The target is a carrier domain-containing protein from Actinomycetes, and the sequence used here may be just one domain of it. The site is an acidic surface of helices and loops, dotted with hydrophobic side chains.

Target sequence: MADHRTAGVDLEDLRALLAEELELPVEEVTDEAHLKDDLDVDSLTAMEVAVQIEKKYRIKIDEAEIPNLTSLTAIHRLVTAKVGAT

Starting antibody Fv: VH: EVQLVESGGGLVQPGGSLRLSCAASGFNFGYYSMNWVRQAPGKGLEWVGEIGNKYQGSTTHYAESVKGRFTISRDDSKNSLYLQMNSLKTEDTAVYYCARSRKKTFGGIPYTRNLKPWGQGTTVTVSS VL: DIVMTQTPLSLSVTPGQPASISCKSSQSLVLPYGMLLLNWVLQKPGQSPQRLIYEGSDRSSGVPDRFSGSGSGTDFTLKISRVEAEDVGVYYCMQLLGHITFGQGTKLEIK

Predicted complex (target, then binder):
Amino acid sequence: MADHRTAGVDLEDLRALLAEELELPVEEVTDEAHLKDDLDVDSLTAMEVAVQIEKKYRIKIDEAEIPNLTSLTAIHRLVTAKVGAT
Amino acid sequence: EVQLVESGGGLVQPGGSLRLSCAASGFNFGYYSMNWVRQAPGKGLEWVGEIGNKYQGSTTHYAESVKGRFTISRDDSKNSLYLQMNSLKTEDTAVYYCARSRKKTFGGIPYTRNLKPWGQGTTVTVSS
Amino acid sequence: DIVMTQTPLSLSVTPGQPASISCKSSQSLVLPYGMLLLNWVLQKPGQSPQRLIYEGSDRSSGVPDRFSGSGSGTDFTLKISRVEAEDVGVYYCMQLLGHITFGQGTKLEIK
């Protein structure tokens, strides 16, 4: 088993960040819950989430990529790819 | 499923008091802000007031038409929202709805997200 | 409080024809990143209000694509491309910046 830090972005760390930023119980931020449709995330909140993700993982998320942040798993894929490229 | 059910409406004389309840189910009530919206017979919708979630200190704000007479409160342990109406006027005759929302702030500017779902409403009639 | 002015207040439409409702706010409803704090709510006869459109143009779940919202700043429009019998009711624009306020409502009827 590889060290979680060397294997990529920890999904549970990301879940905790989302739950905090969305002001939701962590159990409501399921892997496939749709941020917009299921969790009622508005455009401004989505931008704030993106900023917090940029800070935590020291990556850049283009404004054009924000609509693609549709679920925890979609965000995890994007962040993992961005972290891997740096 | 997410549900809101209002109760406590009825007939009351001018100057009287009435307490409305809104029972919530199917969501984590303590994480949401709540609103009261009313509709007088044959008239449009009028926002009555709001209460923030428990992490926002359950702060309240009111429309000028009801300020000082109405009090919004919540009991998160009972998943319940309340509207205490005092010094009632005939103009307060309406169907009263509760509605769920998320209250947010950006740069010190408060705003509201959503406003769904709405309850079925409870009728208050203020008449001699 | 922000004043919402809605026109027309009444609309009578032949089934299958388009309908358009305008709403104007007394101040801008835009927050950064283009966020519009403007919703459209439909109250069908004998029912409680339901959210139709949010953020100016996004349809709530289950809302047919014949409904569209548009606008910017202070001027907003709800369009129905082909009115159907189930669309009768009163349409309200509402703003969500600070204290919530509503337009006067537009009653949609079928000719």
């Amino acid at each position: 088993m590889a060290d979680h830090r060397t294997a990529g972005v920890d999904l549970e760390d990301l879940r905790a960040l989302l739950a905090e930023e969305l002001e939701l119980p962590v159990e409501e931020v399921t892997d496939e819950a749709h941020l917009k449709d299921d969790l009622d995330v508005d455009s401004l909140t989505a931008m704030e989430v993106a900023v917090q993700i940029e800070k935590k993982y020291r990556i850049k998320i283009d404004e054009a990529e924000i609509p693609n942040l549709t679920s925890l798993t979609a965000i995890h894929r994007l962040v993992t790819a961005k972290v891997g490229a740096t | 499923e997410v549900q809101l059910v209002e109760s406590g409406g009825g007939l009351v004389q001018p100057g009287g008091s009435l307490r409305l309840s809104c029972a919530a189910s199917g969501f984590n009530f303590g994480y949401y802000s709540m609103n009261w919206v009313r509709q007088a017979p044959g008239k449009g919708l009028e926002w009555v007031g709001e209460i923030g979630n428990k992490y926002q200190g359950s702060t309240t704000h009111y429309a000028e038409s009801v300020k000082g007479r109405f009090t919004i409160s919540r009991d998160d342990s009972k998943n319940s929202l309340y509207l205490q109406m005092n010094s009632l006027k005939t103009e307060d005759t309406a169907v009263y709805y509760c509605a769920r929302s998320r209250k947010k702030t950006f740069g010190g500017i408060p705003y509201t997200r959503n406003l769904k779902p709405w309850g079925q409403g409870t009728t208050v009639t203020v008449s001699s | 409080d922000i004043v919402m002015t809605q026109t027309p207040l009444s609309l009578s439409v032949t089934p299958g024809q388009p309908a358009s409702i305008s709403c104007k706010s007394s101040q801008s409803l835009v927050l950064p990143y283009g966020m519009l704090l403007l919703n459209w709510v439909l109250q069908k006869p004998g029912q409680s209000p339901q959210r139709l459109i949010y953020e100016g143009s996004d349809r709530s779940s289950g809302v047919p694509d014949r409904f569209s919202g548009s606008g910017s700043g202070t001027d907003f429009t709800l369009k129905i491309s082909r009115v159907e019998a189930e669309d009768v009711g009163v349409y309200y624009c509402m703003q969500l910046l600070g204290h919530i306020t509503f337009g006067q409502g537009t009653k949609l009827e079928i000719k």

Numbering runs sequentially along each chain. At the start, the heavy chain meets the target's E23 to P25 loop and D40, the light chain reaches target K36, S43 and M47, and both touch target D42 and L44. All structures and binding outcomes here are a model's predictions, not assay measurements. Each candidate is made from and compared with the reference, the best design so far.

## Candidate 1

What do heavy-chain R100H and N114R do to the starting design?

They make it less likely to bind, by the model. In the reference, these CDR-H3 residues meet target D40, the arginine through a salt bridge and the asparagine through packing. Losing that bridge may matter, but the new pose is uncertain and neither mutation is isolated.

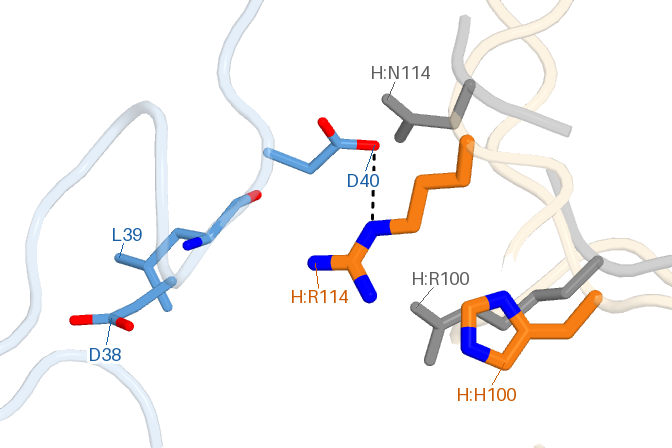
Heavy-chain R100H and N114R near target D38, L39 and D40, with old side chains gray, new ones orange and target residues blue. The close-ups each come from a single predicted structure, whose polar contacts are dashed; the description keeps to bonds found in a majority of the models.

## Candidate 2

How does heavy-chain F106M with light-chain Y33R fare?

The model finds it far less likely to bind and cannot place it reliably. Both original rings rest against target L44, and the tyrosine also touches target M47. A charge may suit this hydrophobic patch poorly, though either mutation could be responsible.

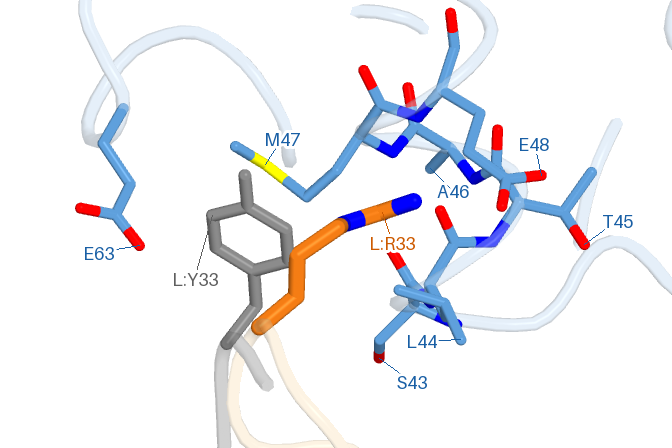
Light-chain Y33R, overlaid on the reference pose, near target L44 and M47.

## Candidate 3

What follows from heavy-chain Y111N alone?

Predicted binding becomes less likely, with no dependable pose. This CDR-H3 tyrosine lies against target L44, and a small, polar asparagine probably covers the leucine less well.

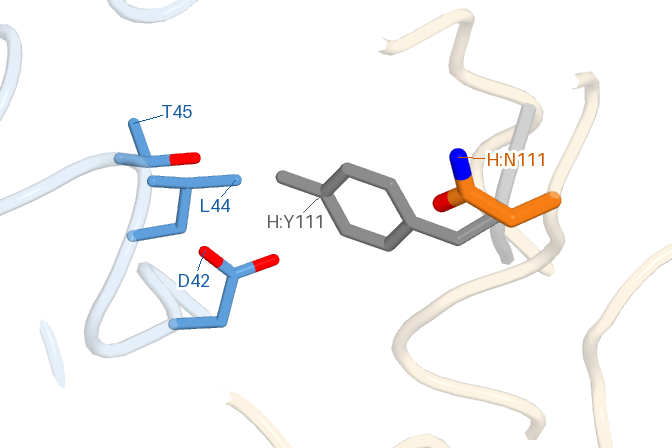
Heavy-chain Y111N beside target D42, L44 and T45.

## Candidate 4

What about light-chain L31R, Y33F and D58S together?

By the model, binding is far less likely, and the pose is unresolved. In the reference, light-chain L31 and Y33 surround target L44, while light-chain D58 pairs with target K36. Adding a charge, dropping a hydroxyl and removing a salt bridge could each contribute.

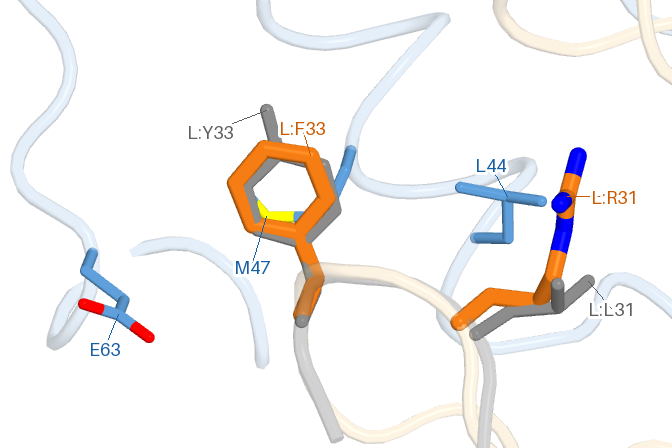
Light-chain L31R and Y33F near target L44 and M47.

## Candidate 5

How do heavy-chain Y31F, T105H and F106H compare with the reference?

The candidate is about as likely to bind, by the model, and is not kept. Heavy-chain F31 retains target P25 but trades target E23 and L24 for E28. Heavy-chain H106 still touches target L44 and adds a hydrogen bond to E48, while heavy-chain position 105 remains without a lasting contact. Salt bridges to target E23 and D40 disappear elsewhere, so gains and losses may cancel.

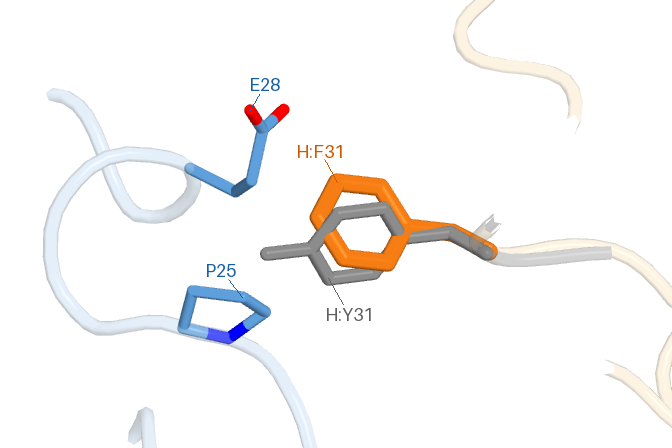
Heavy-chain Y31F near target P25 and E28, with the reference overlaid on the new pose.

## Candidate 6

Does heavy-chain K104R change the prediction?

The modelled likelihood of binding stays about level, so the reference stands. The lysine only grazes the target, whereas arginine forms salt bridges with target E23 and E48 and a hydrogen bond to T45. These added contacts bring no evident advantage.

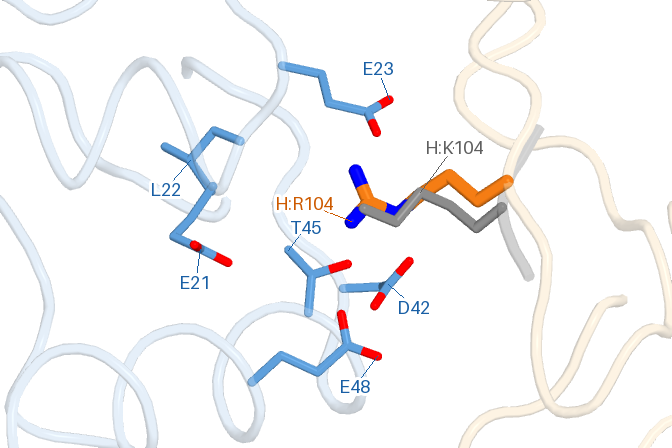
Heavy-chain K104R among target E23, T45 and E48.

## Candidate 7

What happens with heavy-chain Y31M and R102I plus light-chain E55H?

The model rates binding far less likely and settles on no clear pose. The original heavy-chain pair holds the loop around target E23, while light-chain E55 hydrogen-bonds to target S43. Isoleucine cannot reproduce the arginine's salt bridge or its hydrogen bonds to the target backbone, one of several possible causes.

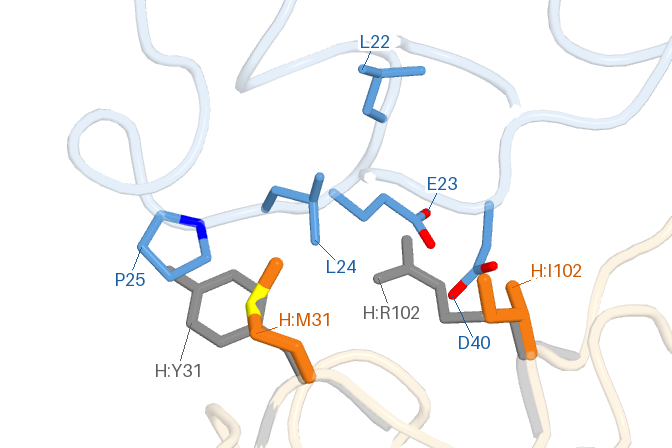
Heavy-chain Y31M and R102I, overlaid on the reference pose, near target L22 to P25.

## Candidate 8

And heavy-chain Y31H and R102K with light-chain Y33W?

This candidate is also far less likely to bind, by the model, and its placement is doubtful. The original residues contact target L22 to P25, L44 and M47. Rings and positive charge are preserved, which suggests that exact shape matters at one or more of these positions.

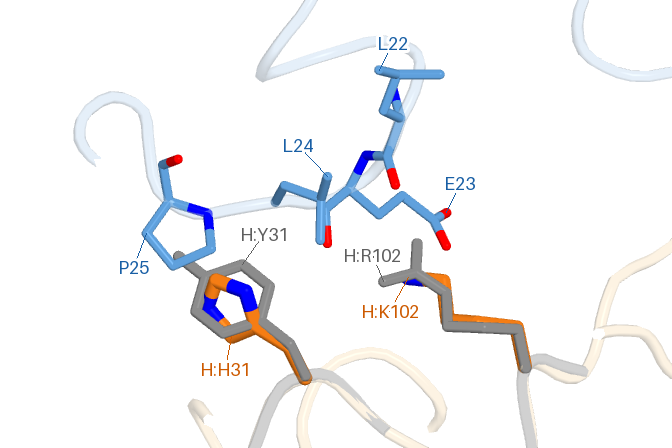
Heavy-chain Y31H and R102K, overlaid on the reference pose, beside target L22 to P25.

## Candidate 9

What does heavy-chain Y55K do?

It makes the design more likely to bind, by the model, and gives the new reference. Neither residue at this CDR-H2 position touches the target consistently. Elsewhere, light-chain R51 gains a salt bridge to target D40, while the heavy-chain R102 bridge to target E23, heavy-chain N114 packing and a light-chain E55 hydrogen bond are lost. The contacts do not explain the gain, though extra positive charge may suit an acidic target.

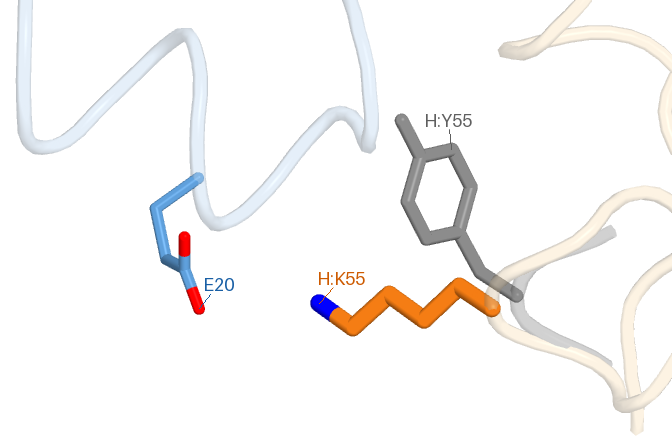
Heavy-chain Y55K shown with target E20.

## Candidate 10

How does light-chain Y33N fare by itself?

Binding is predicted to be far less likely, and no trustworthy pose emerges. This lone mutation shows that the CDR-L1 position matters, probably because asparagine cannot replace the ring's broad contact with target L44 and M47.

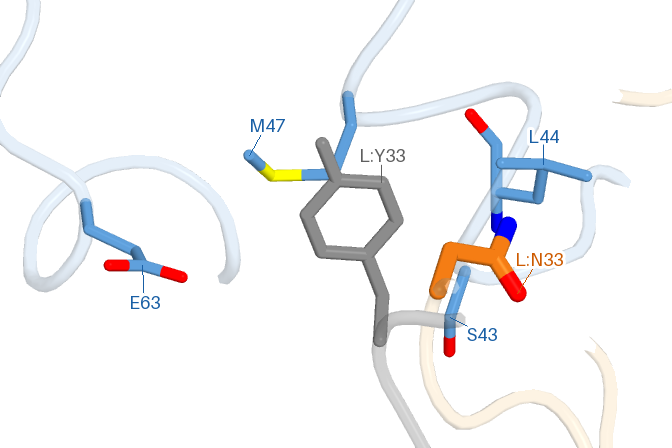
Light-chain Y33N, overlaid on the reference pose, near target L44 and M47.

## Candidate 11

What does heavy-chain K104R do in the current reference?

By the model, binding is about equally likely, and lysine stays. Arginine exchanges a hydrogen bond to target T45 for one to the backbone of target E21, and heavy-chain N114 touches target D40 again. The trade appears even.

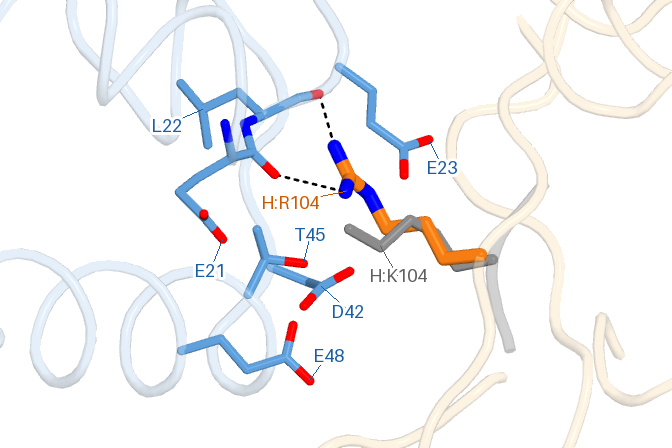
Heavy-chain K104R near target E21 and T45.

## Candidate 12

What comes of heavy-chain Y31N and R102N?

The pair is far less likely to bind, according to the model, which cannot position it with confidence. In the reference, the tyrosine spans target E23 to P25 and the arginine leans on target L24. Shorter side chains may fail to reach this loop, although their separate effects are unknown.

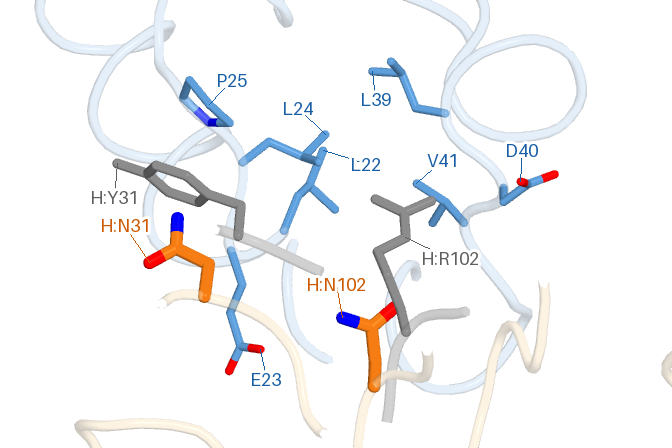
Heavy-chain Y31N and R102N near target L22 to P25 and D40.

## Candidate 13

Where does heavy-chain Y31R with light-chain Y33F rank?

The model makes it far less likely to bind, with an uncertain pose. One mutation removes the ring against target E23 to P25, and the other takes the hydroxyl from the ring against target L44 and M47. Either could account for the drop.

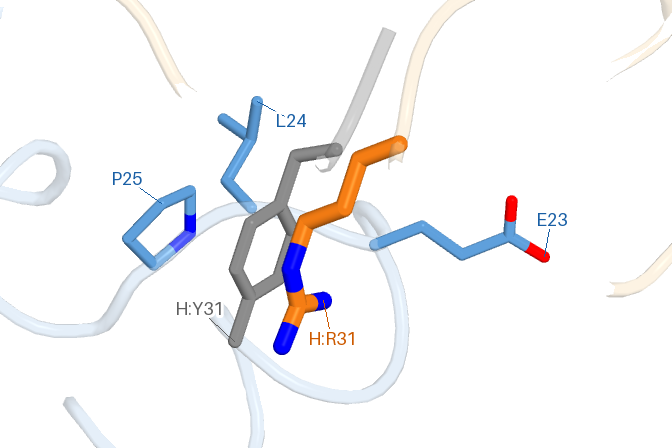
Heavy-chain Y31R beside target E23, L24 and P25.

## Candidate 14

What is the effect of heavy-chain R113S?

The design is far more likely to bind, by the model, and becomes the reference. Serine gives up the salt bridge to target D42 but still rests against it. Heavy-chain R100 replaces light-chain R51 as the salt-bridge partner of target D40, heavy-chain N114 regains its packing there, and heavy-chain N28 gains a hydrogen bond to target E28. Although heavy-chain R102 leaves target L24, the smaller residue may let CDR-H3 settle better overall.

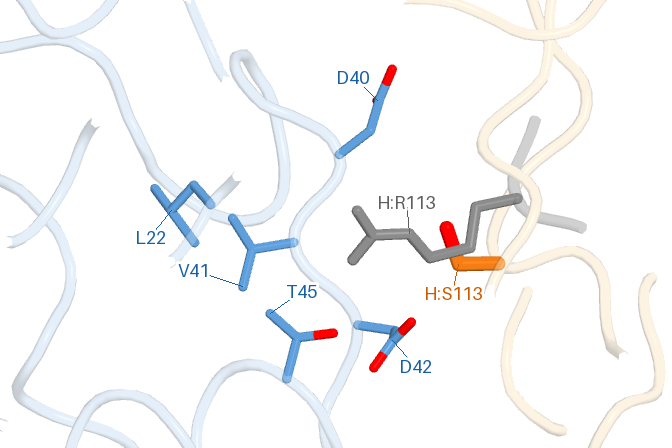
Heavy-chain R113S near target D40, D42 and T45.

## Candidate 15

How does heavy-chain F106L compare?

It is less likely to bind, by the model. Leucine still touches target L44, but light-chain E55 loses its packing against target S43. A broad ring may seat this part of the interface better than a branched side chain.

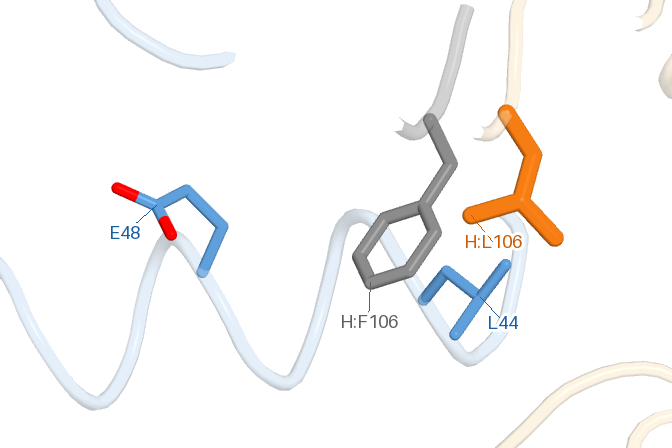
Heavy-chain F106L beside target L44 and E48.

## Candidate 16

What do heavy-chain N28S and N114P with light-chain H99G produce?

The model finds binding more likely, and all three carry forward. Heavy-chain S28 keeps the contact with target P25 and the hydrogen bonds to target E28, and now also packs against that glutamate. Heavy-chain P114 lets go of target D40, and light-chain position 99 has no stable contact before or after.

Elsewhere, heavy-chain K104 gains a salt bridge to target D42, while heavy-chain K116 loses its bridge to target D40. This comparison alone cannot assign the credit.

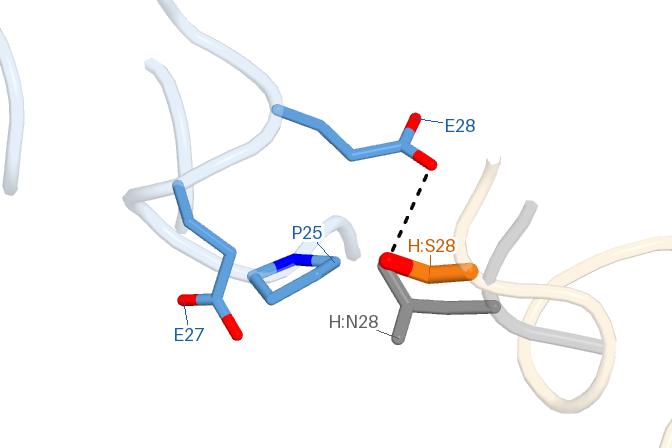
Heavy-chain N28S near target P25, E27 and E28.

## Candidate 17

What about heavy-chain F106Y and P114A?

Together they make binding more likely, by the model, and form the new reference. The tyrosine keeps a ring against target L44, and the alanine restores packing against target D40. Heavy-chain K116 regains its bridge to that aspartate, while heavy-chain K104 shifts from target D40 and D42 to T45. Removing proline may relax the loop, but neither mutation is tested alone.

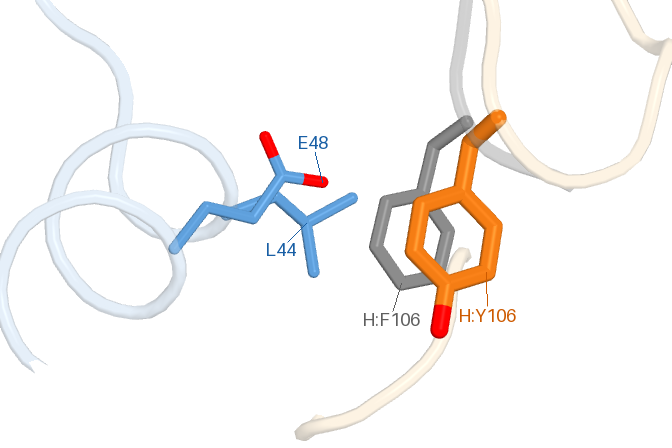
Heavy-chain F106Y beside target L44 and E48.

## Candidate 18

What happens with heavy-chain S28N?

Binding becomes less likely, by the model, so serine stays. Asparagine keeps the hydrogen bonds to target E28 but loses the packing against it. Heavy-chain R102 also leaves target D40 and gains a hydrogen bond to the backbone of target E23. This isolated reversal favors serine, perhaps because it allows a closer fit.

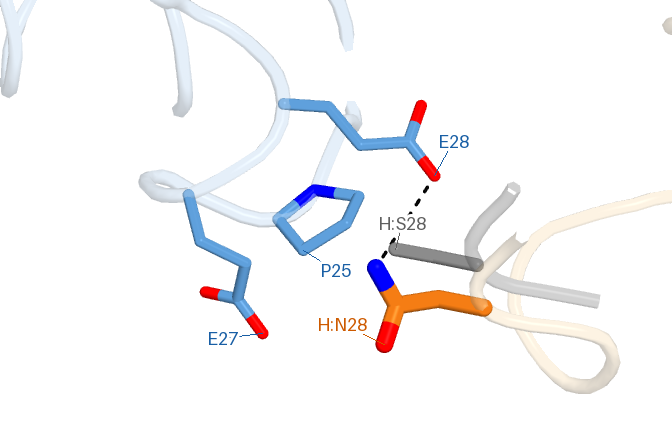
Heavy-chain S28N near target P25, E27 and E28.

## What the target wants

Candidate 17 is the best overall. It has a confidently predicted interface and is far more likely to bind than the start, by the model. It carries heavy-chain N28S, Y55K, F106Y, R113S and N114A, plus light-chain H99G.

Final sequence: VH: EVQLVESGGGLVQPGGSLRLSCAASGFSFGYYSMNWVRQAPGKGLEWVGEIGNKKQGSTTHYAESVKGRFTISRDDSKNSLYLQMNSLKTEDTAVYYCARSRKKTYGGIPYTSALKPWGQGTTVTVSS VL: DIVMTQTPLSLSVTPGQPASISCKSSQSLVLPYGMLLLNWVLQKPGQSPQRLIYEGSDRSSGVPDRFSGSGSGTDFTLKISRVEAEDVGVYYCMQLLGGITFGQGTKLEIK

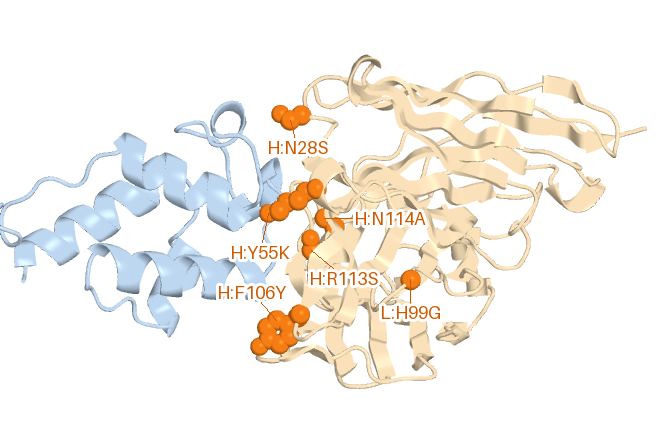
The whole final complex, with the target pale blue, the binder pale orange and side chains that differ from the start as orange spheres.

The predictions favor hydrophobic cover over the target's L44 and M47 patch, supplied by rings at light-chain Y33 and heavy-chain Y106 alongside light-chain L31 and M35. Around target L24, P25 and E28, they favor aromatic heavy-chain Y31 and Y32 and a small, hydrogen-bonding heavy-chain S28.

Positive charge is favored selectively. Heavy-chain R100 and K116 pair with target D40, heavy-chain R102 hydrogen-bonds to the target backbone, and heavy-chain K55 helps without a lasting contact. Beside target D42, however, a compact heavy-chain S113 is strongly preferred to arginine. Heavy-chain Y111 and light-chain E55 add hydrogen bonds to target D42 and S43, respectively.

The predictions argue against asparagine at light-chain 33 or heavy-chain 28 and 111, and against leucine at heavy-chain 106. Replacing heavy-chain Y31 and R102 together also fares badly in every combination tried. An extra salt bridge, even on this acidic site, does not by itself make predicted binding more likely.